Fitting a minibinder to the helix and strand surface of glutaredoxin

The surface covered on this eukaryotic glutaredoxin consists of one face of a helix, the neighbouring strands and a glycine-rich loop. It is largely hydrophobic, with a tyrosine and a few charged residues among the leucines, valines and isoleucines. The binder is an 87-residue minibinder.

Target sequence: MALAKAKEIVASNPIVVFNKSYCPYCVAVKELLRKLGATYKVIELNTESDGSEIQASLKEWTGQHIVPNVFIGGKHIGGCDDN

Starting binder: SSSFSEKPISPDIIEGLIELLEAIKKGEEEEVERLVRELREEYPFAADVIDEVIEMGKKMSPKQLETLIEIVRFYLEMKREEERQQQ

A model of the two together, with the target as the first chain:
């Protein structure tokens, strides 16, 4: 269920950022994208009711547990958490 | 002199920002200074985003910068594809 939800979000939005609100790197990436004129969908895993399930699904799907988990045009680009 | 082109950052500016991020990642301080000077001179209206890139570079590790550069490159490709479809 969470995996299908994550895939639907990625398929429906040109740019998707799965992040945690307390991650400074996630904030910085979003800010630059916004200044470049990007429109992106944000999923904050630490505030979503099913955020843990979504994060586990992303790890299974992409091999990446860390945030930000970024998709552009449906393609996983990755991320690097400084935690 | 219209400001419509300044609302969206052009692909040329994004390319310049990628070059700047690469130089910052490599720790090439003289190259960074040169690129900043050139970008500010050529795109004075984009000073805000140029300054943001400089600040991010000071705070990010090389691995974080590598990932950021990849994100910005994919965004650049998406913007160029949008321009082709408008032609």
């Amino acid at each position: 269920m969470a995996l299908a939800k994550a895939k639907e979000i990625v398929a429906s939005n040109p740019i998707v950022v799965f992040n945690k609100s307390y991650c400074p790197y996630c904030v910085a990436v979003k800010e630059l994208l916004r200044k470049l004129g990007a429109t992106y969908k944000v999923i904050e895993l630490n505030t979503e009711s099913d955020g843990s399930e979504i994060q586990a699904s992303l790890k299974e799907w992409t091999g990446q547990h860390i945030v930000p988990n970024v998709f552009i045009g449906g393609k996983h680009i990755g991320g690097c958490d400084d935690n | 002199s219209s400001s419509f082109s300044e609302k969206p950052i052009s692909p040329d500016i994004i390319e310049g920002l990628i070059e700047l991020l690469e130089a910052i990642k490599k720790g090439e301080e003289e190259e960074v200074e040169r690129l900043v000077r050139e970008l500010r001179e050529e795109y004075p209206f984009a000073a805000d985003v140029i300054d943001e890139v400089i600040e991010m570079g000071k705070k990010m590790s090389p691995k974080q910068l590598e990932t950021l550069i990849e994100i910005v490159r994919f965004y650049l490709e998406m913007k160029r594809e949008e321009e082709r479809q408008q032609q």

The binder's third helix lies against target A28, L32 and K35, while its fourth runs from target Y25 across I77 to I15. All structures and outcomes here are computed, with nothing measured in the lab. Each step mutates the running best, initially the starting design, and is carried forward only if it scores above it.

Step 1, Y75->H, scores below the running best. From the fourth helix, the tyrosine rests against target I15, L36 and A38 and hydrogen-bonds to the backbone of L36, G37 and A38. Histidine stays against L36 and A38 but bonds only to L36 and loses I15, suggesting that the smaller ring cannot span this site.

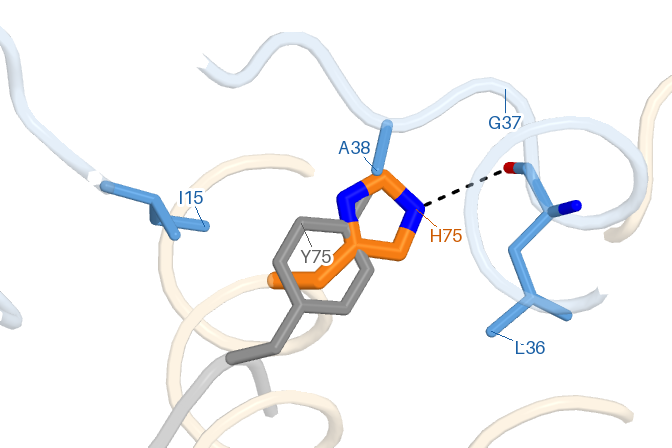
Y75->H beside target I15, L36, G37 and A38, with the old side chain gray, the new one orange and target residues blue. The close-ups each come from a single predicted structure, whose polar contacts are dashed; some don't hold up in repeat predictions, and the text doesn't count them.

Step 2, I14->F in the first helix, is predicted to be severely damaging. Isoleucine only grazes target L36, whereas phenylalanine presses against it. Binder I9 and V72 both lose L36, so the bulky ring may gain its contact by displacing its neighbours.

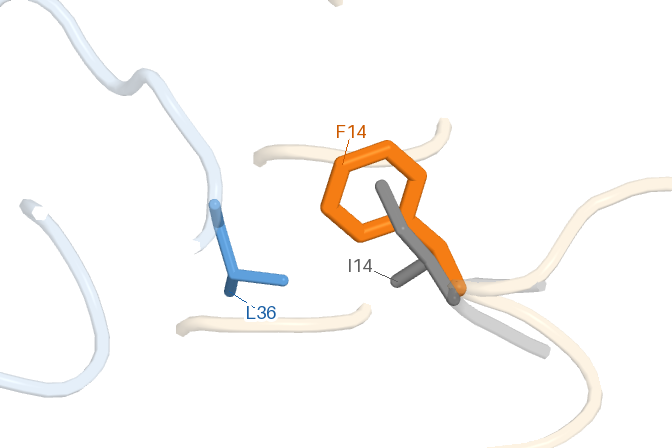
I14->F beside target L36.

In step 3, Y75->V scores below the running best. Valine keeps hydrophobic contact with target L36 and A38, but misses I15 and has no side-chain group for hydrogen bonding. Binder F74 trades target I77 for P14 and I15, apparently without making up the loss.

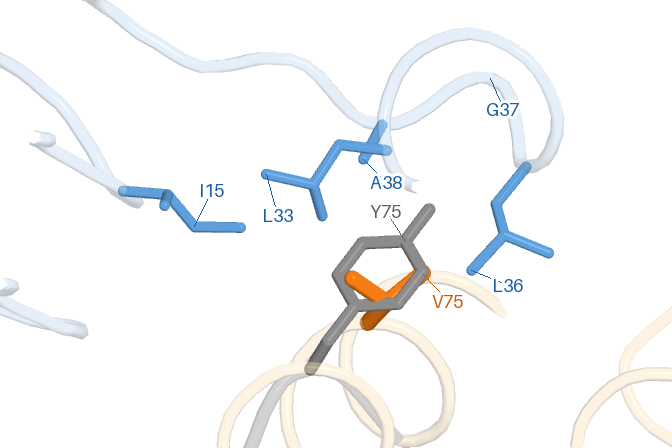
Y75->V with target I15, L33, L36, G37 and A38.

Step 4, F74->Y, scores about level and is not kept. Either ring on the fourth helix lies against target I72, K75 and I77, so the added hydroxyl seems to fit without contributing much.

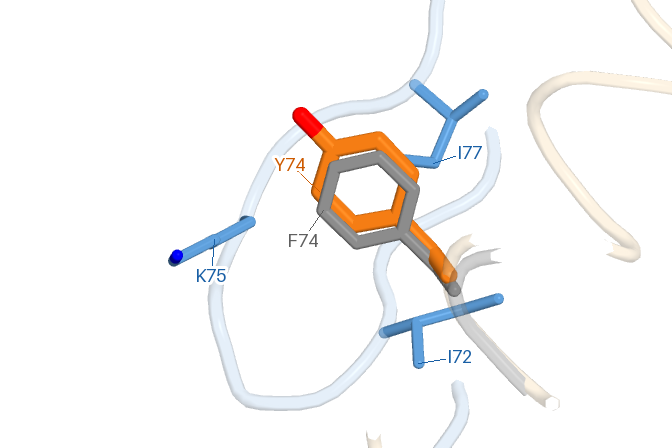
F74->Y with target I72, K75 and I77.

K63->R, in step 5, is predicted to be tolerated, without gain. The lysine, early in the fourth helix, has no consistent target partner. Arginine only brushes target D81, forming no salt bridge despite the opposite charges, and binder T67 loses target G79.

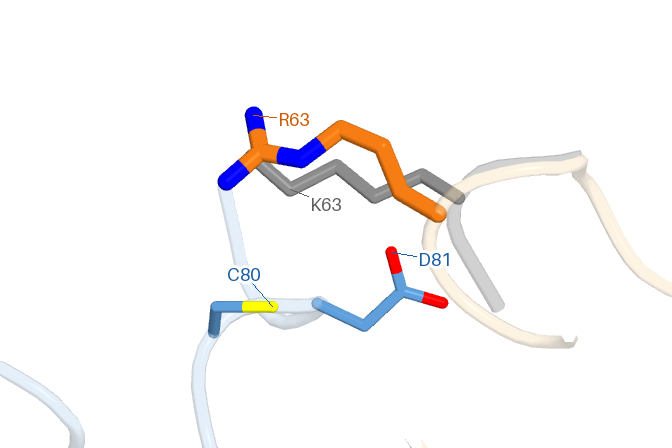
K63->R near target C80 and D81.

Step 6, K25->R, also scores on a par with the running best. Neither side chain engages the target from this first-helix position, and the positive charge is conserved.

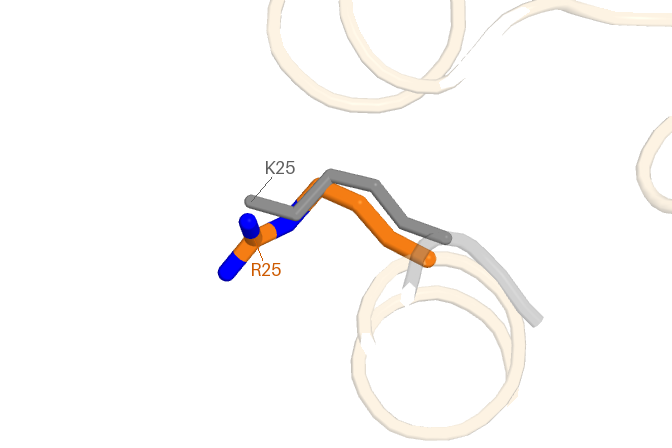
K25->R on the binder, with no target residue near enough to draw.

Step 7, I71->K, scores far below the running best. From the middle of the fourth helix, isoleucine meets target L33, V70 and I77, of which lysine retains only I77. The likely cost is both lost packing and a charge placed among hydrophobic side chains.

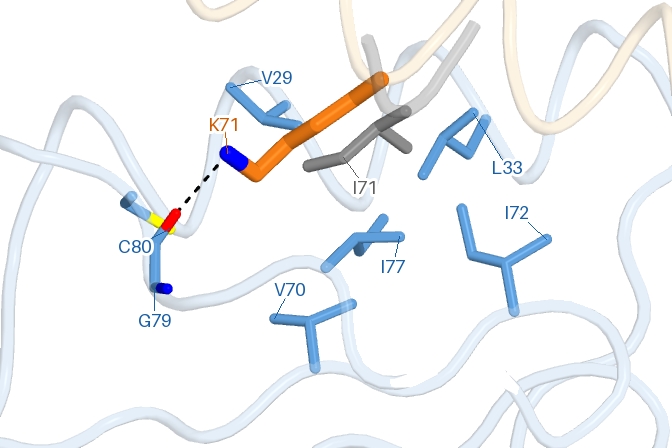
I71->K among target V29, L33, V70, I72 and I77.

Step 8 combines I14->D/F74->Y and is predicted to be damaging. Binder Y74 keeps the ring's contacts and adds a hydrogen bond to target K75. Aspartate, like isoleucine, only grazes target L36, but binder I9 loses that leucine. Since F74->Y alone is neutral, the aspartate is the likelier cause, perhaps because its charge unsettles nearby hydrophobic packing.

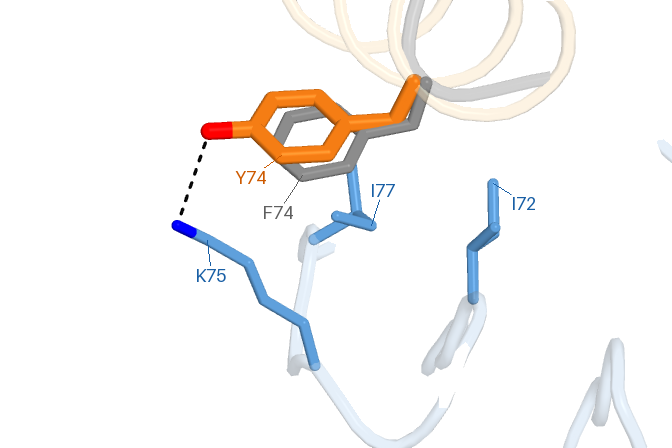
F74->Y, from I14->D/F74->Y, with target I72, K75 and I77.

In step 9, D48->L/M78->H scores about the same as the running best. Leucine in the third helix gives up a salt bridge to target K35. In the fourth, position 78 switches from target I15 to I72, and binder Y75 gains target L33. Either that salt bridge matters little or the changes offset each other.

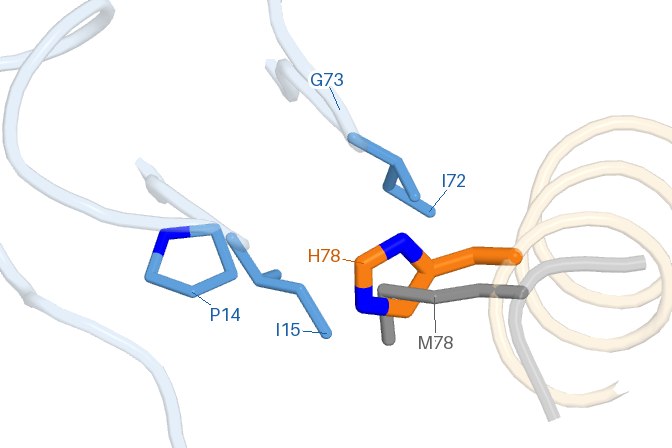
M78->H with target P14, I15, I72 and G73.

Step 10, I14->L/E70->Q, is predicted to be tolerated but brings no advantage. Leucine sits more firmly on target L36 than isoleucine does, without displacing binder I9, which plausibly reflects their similar size and chemistry. Binder V49 gains L36 as V72 loses it. Glutamine stays peripheral, skimming target I77 as glutamate does, and G78 as well.

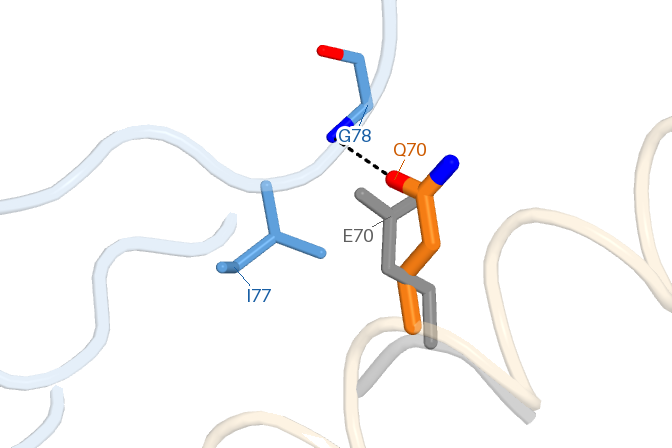
E70->Q beside target I77 and G78.

L68->K/E70->I, in step 11, scores far below the running best. The variant cannot be placed reliably on the target, so its contacts are unknown. The original L68 lies against target L32 and makes a backbone hydrogen bond with target Y25. Burying a lysine there is a plausible cause, though the two mutations are not separated.

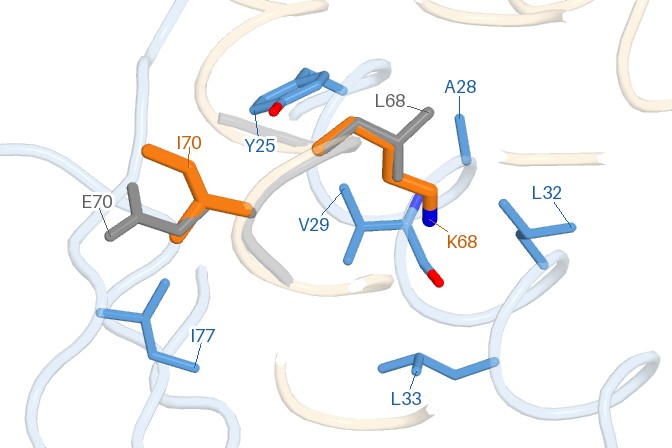
L68->K/E70->I overlaid on the earlier design's pose, with target Y25, A28, V29, L32, L33 and I77.

Step 12, K59->G/M60->H, scores above the running best and replaces it. Position 59, ending the third helix, makes no lasting target contact before or after, and histidine in the following loop lies against target Y25 as methionine does. Elsewhere, binder V49 gains target L36, binder E52 gains target L32, and binder I71 trades target L33 for V29, while binder T67 loses target G79. Glycine permits unusual backbone angles and may let the helices settle differently, but neither mutation can be credited alone.

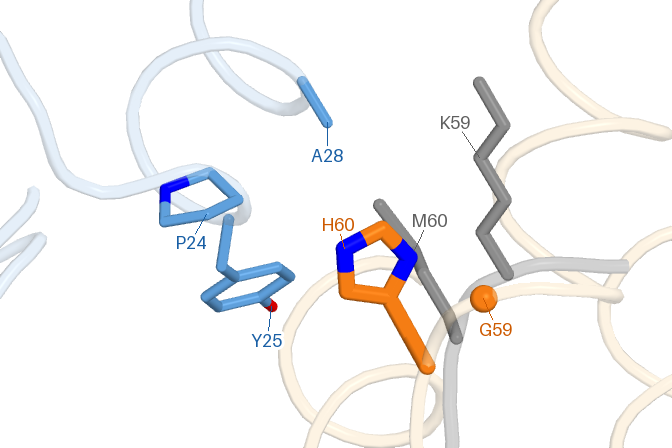
K59->G/M60->H with target P24, Y25 and A28.

Step 13 adds V49->N/E52->R to this new running best and scores below it. Valine's packing against target K35 and L36 gives way to an asparagine hydrogen bond to the K35 backbone. Arginine keeps only target E31, losing the glutamate's L32 contact and K35 salt bridge. Together the results suggest that this part of the target prefers a hydrophobic and an acidic partner on the third helix.

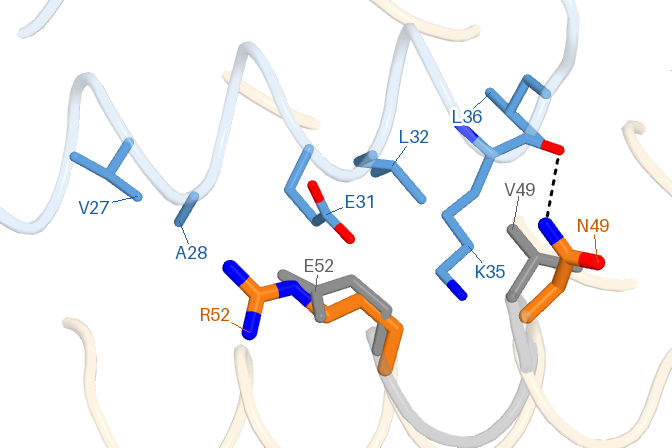
V49->N/E52->R facing target E31, L32, K35 and L36.

Y75->D, in step 14, is predicted to be strongly damaging. In the running best, tyrosine covers target I15, L36 and A38 and bonds to the L36 backbone, whereas aspartate reaches only A38. Like histidine and valine it is shorter than tyrosine, and its charge on a hydrophobic patch probably adds to the cost.

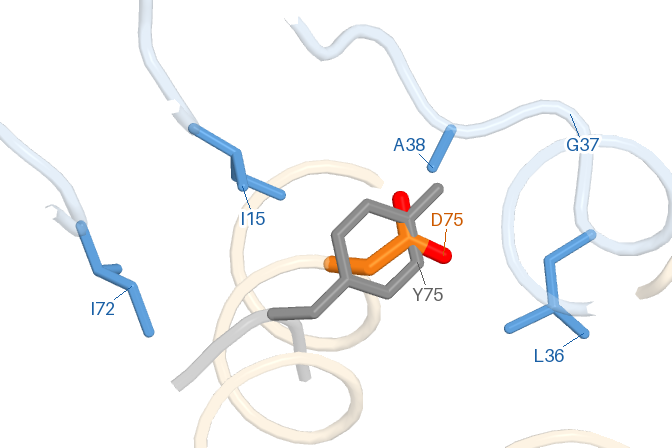
Y75->D with target I15, L36, G37, A38 and I72.

Step 15, I71->V/F74->L, scores below the running best. Valine keeps target I77 and picks up L33, but loses V29 and V70. Leucine retains the phenylalanine's partners, target I72, K75 and I77. The contacts point toward shortened reach at binder position 71, although losing the aromatic ring may also matter.

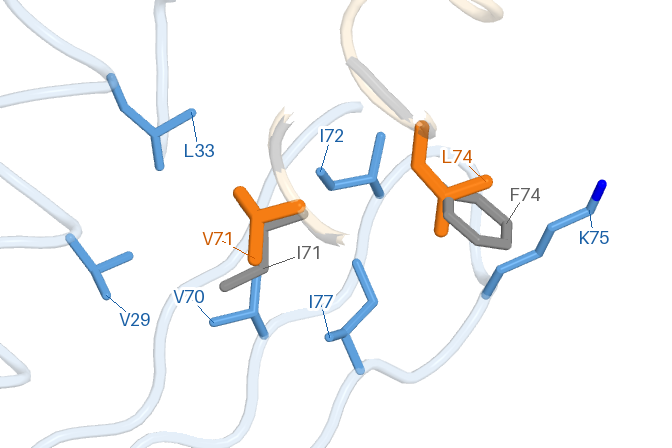
I71->V/F74->L with target V29, L33, V70, I72, K75 and I77.

Step 16, T67->H, is predicted to be advantageous and is carried forward. Threonine on the fourth helix makes only glancing contact with target Y25, I77 and G78. Histidine fits against these and G79, and hydrogen-bonds to Y25 and the backbone of I77 and G78. Glycines leave their backbone accessible, so a flat ring that can donate and accept hydrogen bonds seems well suited here.

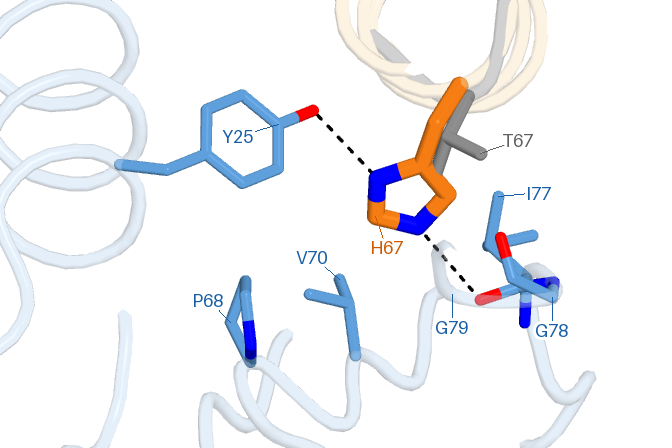
T67->H with target Y25, I77, G78 and G79.

In step 17, I14->S scores below the running best. Serine and isoleucine both touch target L36 only lightly, but binder I9 again loses it, and binder L68 shifts its packing from target L32 to Y25. The I9 contact disappears with phenylalanine, aspartate and serine yet survives with leucine, suggesting that position 14 works by supporting its neighbours.

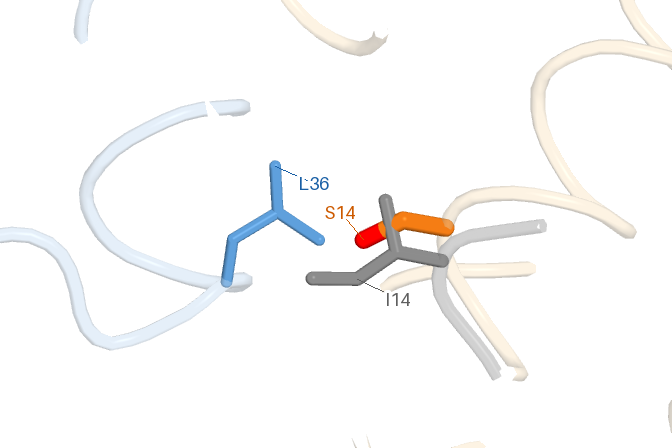
I14->S beside target L36.

The best design overall comes from step 16 and carries K59->G/M60->H/T67->H. It scores far above the starting design, and its interface is predicted with confidence.

Final binder: SSSFSEKPISPDIIEGLIELLEAIKKGEEEEVERLVRELREEYPFAADVIDEVIEMGKGHSPKQLEHLIEIVRFYLEMKREEERQQQ

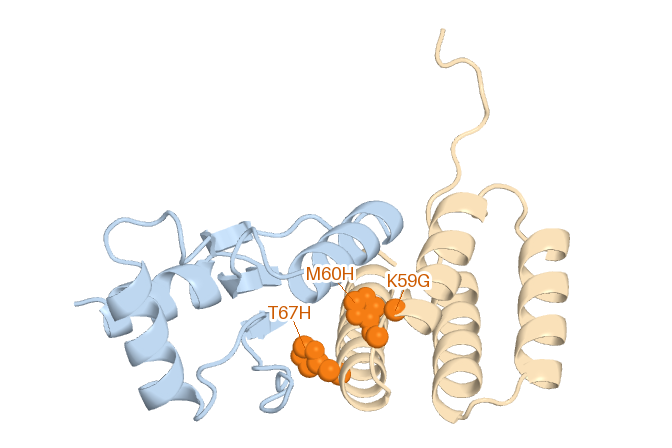
The whole final complex, with the target pale blue, the binder pale orange and side chains that differ from the start as orange spheres.

The predictions favor a hydrophobic face on the binder's fourth helix: L68 against target L32, I71 reaching target V29, V70 and I77, and phenylalanine or tyrosine at 74 over target I72, K75 and I77. At binder position 75 they favor tyrosine, spanning target I15, L36 and A38. Its reach may matter more than its hydrogen bonds, which the final model lacks. At the other end, they favor histidine at 67 between target Y25 and the glycine-rich loop, with the binder's G59/H60 pair at the turn.

On the third helix, they favor keeping hydrophobic V49 and acidic E52 together against target K35, and behind the interface, isoleucine or leucine at binder position 14. The changes to avoid are charges on the hydrophobic face (71, 75 and probably 68), smaller side chains at 75 or at 71 and 74 together, and bulky or polar residues at 14. Swapping lysine for arginine at binder positions 25 and 63 offers no predicted gain.